User: My target is trafficking protein particle complex subunit 6B from Malassezia: MAATLAQSAAYKTKRANDMVAQLHLDDPDARVPPALSSADEAEMANSRMEAVGAHAGACLVERLATDRPRTKDTLERVKFVCKELWTTVWDKQIDNLRTNHRGVFVLQDNHFRPLLGVRDAPVYVAQQLAYATGIIQGALRRLGVAASVHADASAMPQCAFHVRVAT

The starting binder is this nanobody: EVQLAESGGGLVEPGGSLRLSCAASGRDFEIYTMGWGRQAPGKQRELVATISSDGSTKYVDSVKGRFTISRDNAKNTVYLQMNSLKPEDTAVYYCNAEILSEWGPGGDSWGQGTQVTVSS

Backbone model:
């Protein structure tokens, strides 16, 4: 029983992947539209990965309900994502949290684990960033915060997630 | 990382005015504390004015009442209006950007500088 908590991130990743697989259940006749460009296919895959992440993030908040969100404490909701949620998914906390206290937050991970050791794999990187972006957005939405999220991995394995709260 | 480019320096007579501008590039300009420092010949660089992300300003005593720092977040620009200039204001003026964090280390960036000369 105690070992299942240590494996929580792997379980949650598998569950998110299982939910995507359920969308393809028993449909061998699914017709692929002819001749999508590789750029179009990549963008569609990234959008699906972001949606998977958003669902996983919302589910994670429901399971991790250690504190109920307070009505006006957006910073505490973002801190929950930086600490409890990040640790559950990637086994570490965000390294730097920066904010102007007016709805802009920058969440910096200096050694983002999905990107460690990655070389010349832009499709993989884009999908990992889409998944992480989705998780943040979905978790915040479940906590009552509507926000846009943009990932910047220009200095890999460092990644910064720029969060802008909708007003 | 933010990149900074200063402009507006020049030669001016004592009592005159200049307006310095600093264009910043990079994401989320509004989270930085911006500032102006100066380095006179033979002296160490000193920070003379700052403006935080919420618009709060601070000045060193030698420039209070004569210098005004301001920022335009829509244009990613910070300004230093310098009035009643004195020969001792002669220096290279540098734009500064500092980011403070809720946790973890902050950051600090400086521009290339612009010369201000107040001839006596």
């Amino acid at each position: 029983m105690a070992a299942t908590l240590a494996q929580s991130a792997a379980y949650k990743t598998k569950r998110a992947n299982d939910m995507v697989a359920q969308l393809h259940l028993d449909d061998p006749d699914a017709r692929v539209p002819p001749a999508l460009s590789s750029a179009d296919e990549a963008e569609m895959a990234n959008s699906r990965m972001e949606a998977v992440g958003a669902h996983a993030g919302a589910c994670l908040v429901e399971r991790l309900a250690t504190d109920r969100p307070r009505t006006k404490d957006t910073l505490e909701r973002v801190k929950f994502v930086c600490k409890e949620l990040w640790t559950t998914v990637w086994d570490k906390q965000i390294d730097n949290l920066r904010t102007n206290h007016r709805g802009v937050f920058v969440l910096q991970d200096n050694h983002f684990r999905p990107l460690l050791g990655v070389r010349d794999a832009p499709v993989y990187v884009a999908q990992q960033l889409a998944y992480a972006t989705g998780i943040i957005q979905g978790a915040l939405r479940r906590l009552g915060v509507a926000a846009s999220v943009h990932a910047d991995a220009s200095a890999m394995p460092q990644c910064a997630f720029h969060v802008r709260v909708a007003t | 990382e933010v990149q900074l480019a200063e402009s507006g320096g020049g030669l001016v007579e004592p009592g005159g005015s200049l307006r310095l501008s600093c264009a910043a590039s990079g994401r989320d300009f509004e989270i930085y504390t911006m500032g102006w420092g100066r380095q006179a010949p033979g002296k160490q660089r000193e920070l003379v004015a700052t403006i935080s992300s919420d618009g709060s300003t601070k000045y060193v005593d030698s420039v209070k009442g004569r210098f005004t720092i301001s920022r335009d977040n829509a244009k990613n620009t910070v300004y230093l209006q310098m009035n009643s200039l004195k020969p001792e204001d002669t220096a290279v003026y540098y734009c500064n950007a500092e980011i403070l964090s809720e946790w973890g280390p902050g950051g600090d960036s400086w521009g290339q500088g612009t010369q201000v000369t107040v001839s006596s």

How does it sit on the target?

Expert: The structures and binding outcomes here are all predictions from a modelled interface, not measurements. Numbering runs sequentially along each chain, without an antibody scheme.

The binder's CDR3 loop lies along a target strand, where binder Glu102 and Trp103 make backbone hydrogen bonds with target Leu97. Glu102 also forms a salt bridge with target Lys79, while Trp103 rests against the target helix bearing Lys79, Cys82 and Lys83. In CDR1, Asp28 and Glu30 pair with target Arg164, and Ile31 covers target Val104. CDR2 reaches target Arg102 through Asp54.

User: What happens with Ser101 to Ile, Glu102 to Leu, Gly104 to Arg and Pro105 to Asn?

Expert: Predicted affinity decreases, and this CDR3 variant cannot be placed reliably. Leucine cannot reproduce Glu102's salt bridge to target Lys79 or its hydrogen bond to target His101. That may contribute, though the mutations cannot be separated. The starting design remains the baseline.

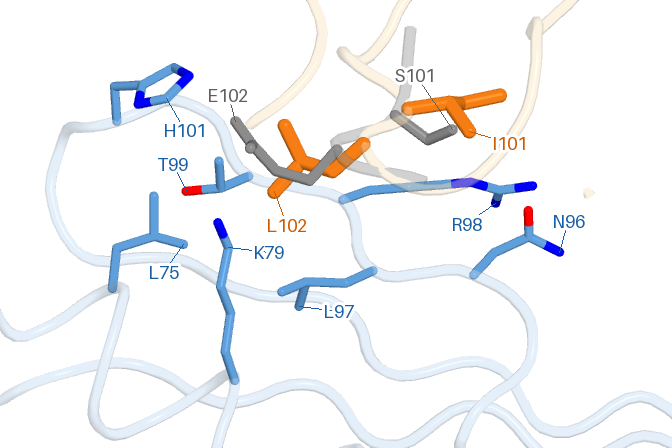
Glu102 to Leu and Ser101 to Ile near target Lys79 and Leu97, with old side chains gray, new ones orange and target residues blue. Here and below, any dashes link polar atoms that lie close in one sampled model; some don't hold up in repeat predictions, and the text doesn't count them.

User: And Leu100 to Phe with Gly104 to Thr?

Expert: This pair lowers predicted affinity and leaves the binding mode uncertain. Binder Leu100 only grazes target Arg98, and Gly104 brushes target Asp95 and Asn96, so the contacts do not explain the loss.

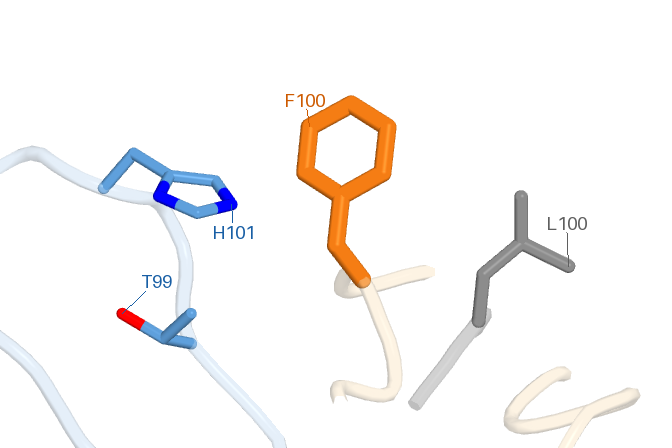
Leu100 to Phe beside target Thr99 and His101.

User: In CDR1, what about Asp28 to Val and Ile31 to Tyr?

Expert: Predicted affinity falls, with no dependable pose. Valine cannot make Asp28's salt bridge to target Arg164 or its hydrogen bond to target His162, and tyrosine may be too bulky for Ile31's place against target Val104.

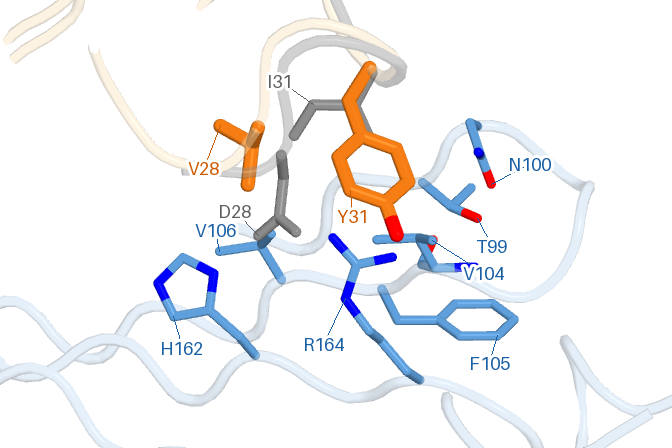
Ile31 to Tyr and Asp28 to Val, overlaid on the baseline pose near target Val104, His162 and Arg164.

User: How do Arg27 to Val and Trp103 to Lys fare?

Expert: They decrease predicted affinity, and the variant's position is unresolved. In the baseline, binder Arg27 lies against target His150 and His162, which valine may not reach. Lysine at 103 would bring a positive charge near target Lys79 and Lys83, a likely source of repulsion.

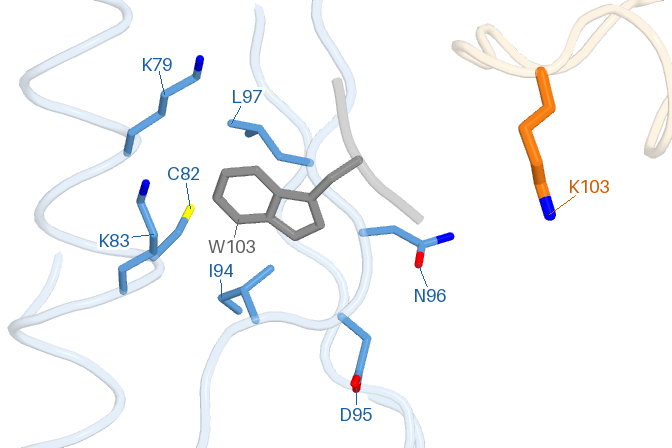
Trp103 to Lys, overlaid on the baseline pose beside target Lys79, Cys82 and Lys83.

User: What about Ile31 to Tyr, Ser53 to Ala, Pro105 to Phe and Gly106 to Ala?

Expert: Predicted affinity goes down, and no clear arrangement emerges. Binder Ser53 and Gly106 hardly meet the target, whereas Ile31 contacts target Val104 and Pro105 contacts target Asn96. Aromatic rings might crowd those spots.

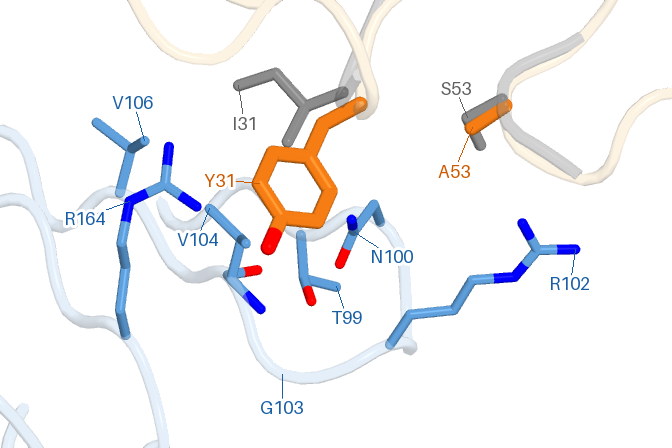
Ile31 to Tyr and Ser53 to Ala, superimposed on the baseline pose near target Asn100, Arg102 and Val104.

User: And Thr33 to Ser, Ser53 to Thr, Ser101 to Ala and Trp103 to Ile?

Expert: Predicted affinity increases greatly, making this the baseline. Binder Ile103 gives up tryptophan's contact with target Lys79 and hydrogen bond to target Ile94. It keeps target Cys82, Lys83 and Leu97, and adds packing and a backbone hydrogen bond with target Asn96. A compact hydrophobic side chain may fit better between helix and strand. Binder Thr53 now rests on target Asn100, while Ala101 stays peripheral and Ser33 has no steady contact. No single mutation can take the credit.

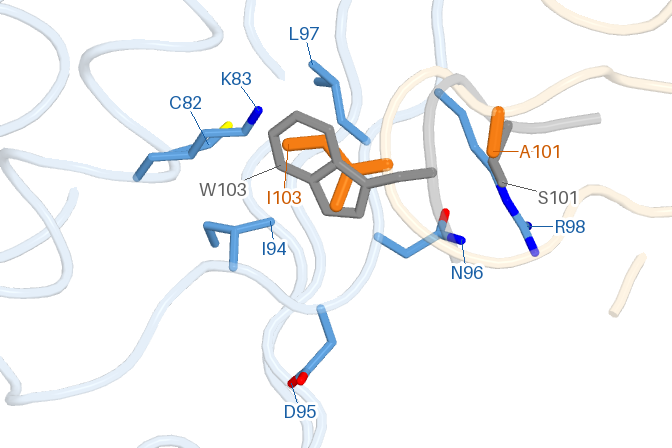
Trp103 to Ile and Ser101 to Ala among target Cys82, Lys83, Asn96 and Leu97.

User: What do Ile99 to Trp and Leu100 to Gly do?

Expert: They raise predicted affinity, and both join the baseline. Binder Trp99 lies against target Arg98, as isoleucine does, but its ring may suit arginine's flat, charged group better. Gly100 only skims that arginine and might let the loop adjust. Elsewhere, binder Ile31 gains contact with target Arg98 and binder Arg27 gains a backbone hydrogen bond to target Arg164, although Asp54's packing against target Arg102 is lost.

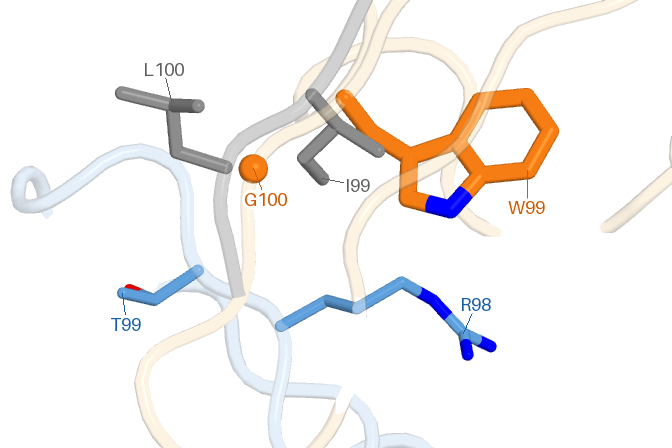
Ile99 to Trp and Leu100 to Gly beside target Arg98 and Thr99.

User: How about Trp99 to Phe, Ala101 to Gly, Ile103 to Trp and Asp108 to Thr?

Expert: Predicted affinity drops sharply. Binder Phe99 still meets target Arg98, and contacts at 101 and 108 are unchanged. Trp103 regains target Lys79 and Ile94 but lacks isoleucine's hold on target Asn96, making it a suspect, though not an isolated one.

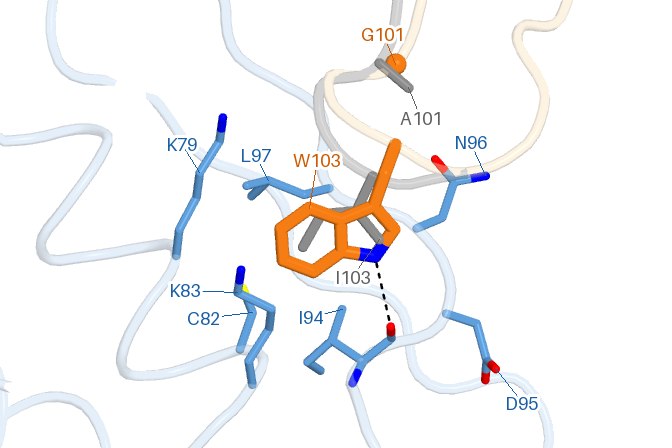
Ile103 to Trp and Ala101 to Gly near target Lys79, Ile94 and Asn96.

User: What follows from Arg27 to Phe and Glu102 to Ser?

Expert: A large decrease in predicted affinity, without a trustworthy pose. Serine is uncharged and probably too short to span target Lys79 and His101 as Glu102 does. Phenylalanine may also disturb the fit against target His150 and His162.

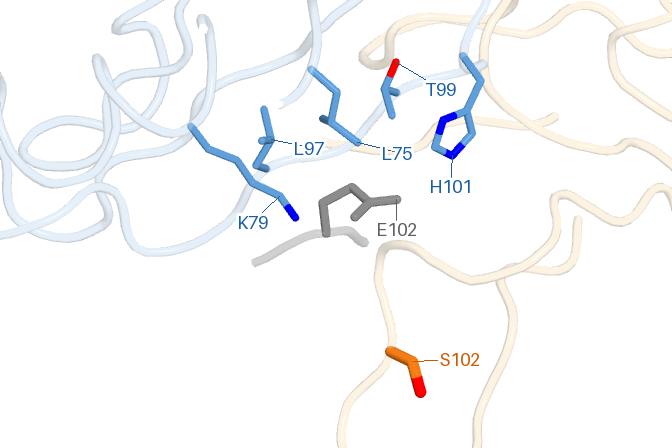
Glu102 to Ser, overlaid on the baseline pose near target Leu75, Lys79 and His101.

User: And Thr53 to Ser with Ile103 to Trp?

Expert: Restoring these starting residues greatly decreases predicted affinity. Binder Ser53 only brushes target Asn100. Trp103 reaches target Lys79 and Ile94 and keeps the backbone bond to target Asn96, but no longer packs against it. At least one of the replaced residues evidently matters, and a larger side chain need not fit better.

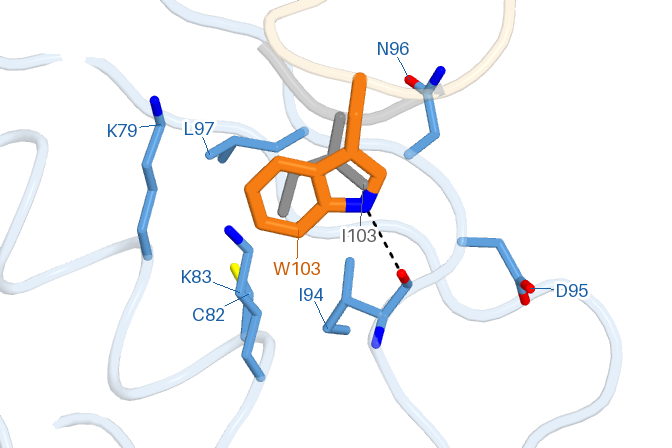
Ile103 to Trp among target Cys82, Lys83, Ile94 and Asn96.

User: What about Ala101 to Ser and Glu102 to Lys?

Expert: Predicted affinity falls steeply, and the binder has no reliable placement. Binder Ala101 makes only glancing contact, so the likelier cause is the charge reversal at 102, which would set a lysine against target Lys79.

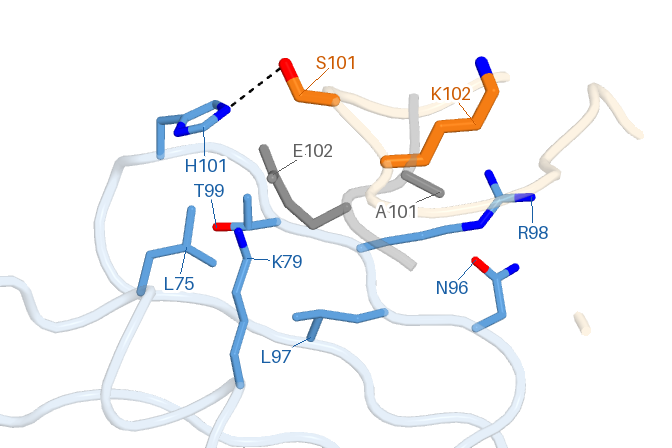
Glu102 to Lys and Ala101 to Ser near target Lys79, Leu97 and His101.

User: How do Glu30 to Ile and Ile103 to Thr compare with the baseline?

Expert: Predicted affinity is much lower. Binder Ile30 touches target Val104 but forfeits the salt bridge to target Arg164. The smaller, polar Thr103 bonds to target Leu97 but loses target Cys82, Lys83 and Asn96. Either loss could be responsible.

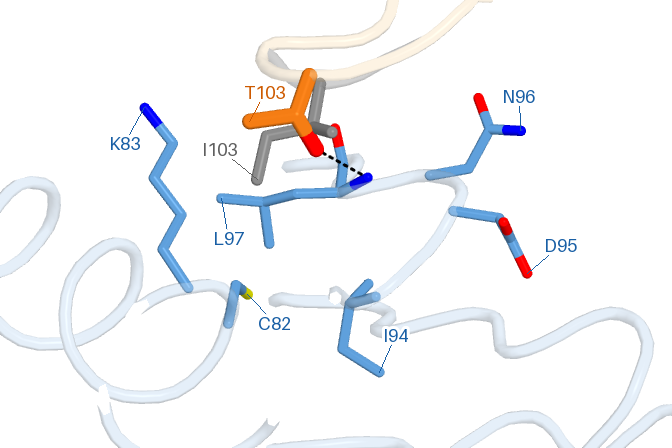
Ile103 to Thr beside target Cys82, Lys83 and Leu97.

User: And Thr53 to Asn with Asp108 to Asn?

Expert: Predicted affinity increases, so this becomes the baseline. Binder Asn53 stays against target Asn100, without threonine's backbone bond to target Arg102, and position 108 still has no steady contact. Binder Asp28 gains a salt bridge to target Arg98 and Arg27 a hydrogen bond to target His150, while some other CDR1 contacts disappear. That rearrangement may help, but the mutated residues' own contacts do not explain the gain.

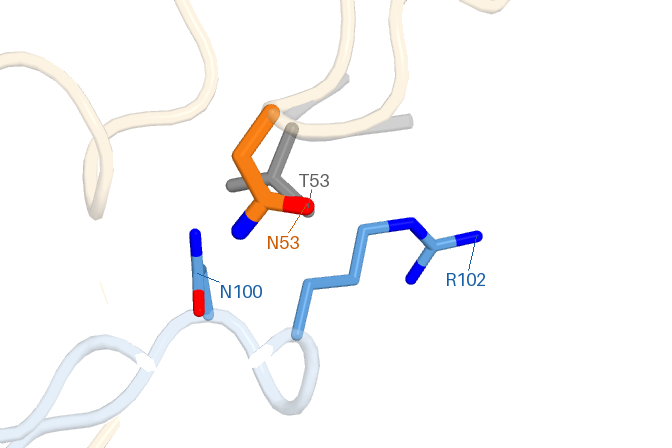
Thr53 to Asn beside target Asn100 and Arg102.

User: What happens with Arg27 to Lys, Asp28 to Tyr, Glu30 to Asn and Ile103 to Tyr?

Expert: Predicted affinity decreases greatly, leaving no convincing pose. The binder loses its acidic partners for target Arg98 and Arg164, and tyrosine may be too large for Ile103's site.

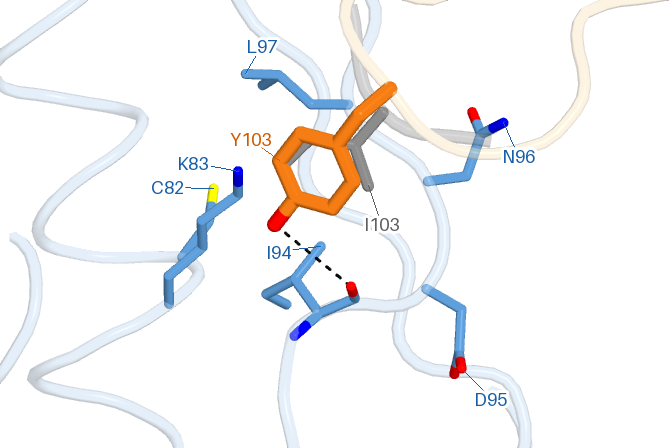
Ile103 to Tyr near target Cys82, Lys83 and Asn96.

User: What about Arg27 to Lys and Ile31 to Leu?

Expert: Even these conservative mutations reduce predicted affinity. Binder Lys27 trades target His150 and His162 for a salt bridge with target Asp152. Leu31 keeps isoleucine's partners and adds target Asn100, while binder Ile103 loses its packing against target Asn96. The lost contacts may outweigh the new ones.

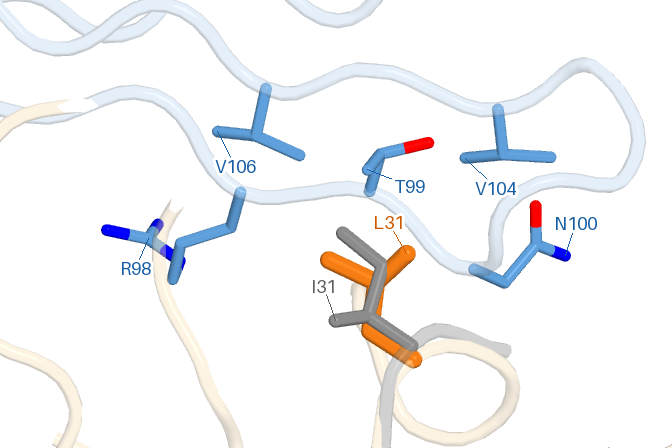
Ile31 to Leu among target Arg98, Asn100, Val104 and Val106.

User: And Ile31 to Arg with Asp54 to Leu?

Expert: There is a large drop in predicted affinity, and the pose is uncertain. Arginine would put a charge against target Val104 and Val106, close to target Arg98. Leucine cannot keep binder Asp54's salt bridge with target Arg102.

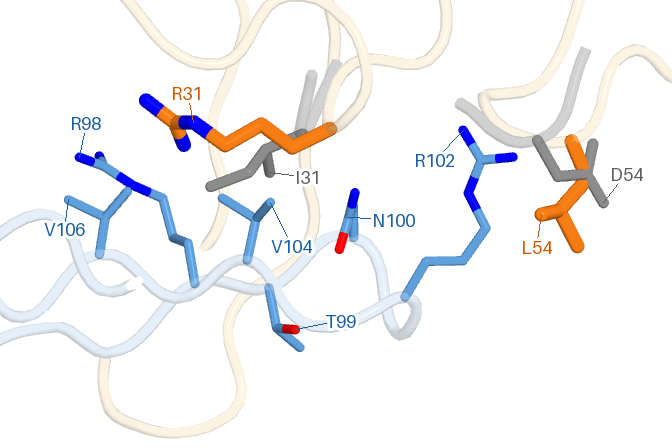
Ile31 to Arg and Asp54 to Leu near target Arg98, Arg102 and Val104.

User: Which design is best overall?

Expert: The baseline carrying Thr33 to Ser, Ser53 to Asn, Ile99 to Trp, Leu100 to Gly, Ser101 to Ala, Trp103 to Ile and Asp108 to Asn. Its predicted affinity is far above the start's, and its interface is modelled with confidence.

Its sequence is: EVQLAESGGGLVEPGGSLRLSCAASGRDFEIYSMGWGRQAPGKQRELVATISNDGSTKYVDSVKGRFTISRDNAKNTVYLQMNSLKPEDTAVYYCNAEWGAEIGPGGNSWGQGTQVTVSS

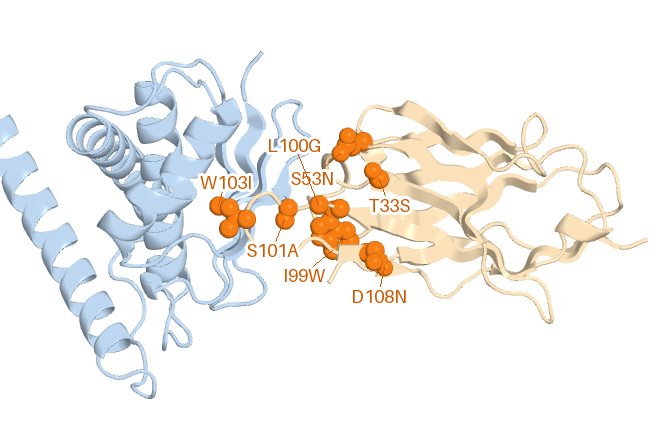
The whole final complex, with the target pale blue, the binder pale orange and side chains that differ from the start as orange spheres.

User: What does this target want from a binder?

Expert: The predictions favor acidic residues facing its basic ones: binder Glu102 with target Lys79, Asp28 with target Arg98, Glu30 with target Arg164 and Asp54 with target Arg102. They also favor CDR3 backbone pairing with target Leu97, compact hydrophobic isoleucines at binder positions 31 and 103, tryptophan at 99 against target Arg98, arginine at 27 beside the target histidines, and asparagine at 53 against target Asn100.

Because every variant combines mutations, these preferences are inferences. The predictions argue against removing or reversing the interface's acidic charges, placing aromatic or positive side chains at 31 or 103, and shrinking 103 to a polar residue.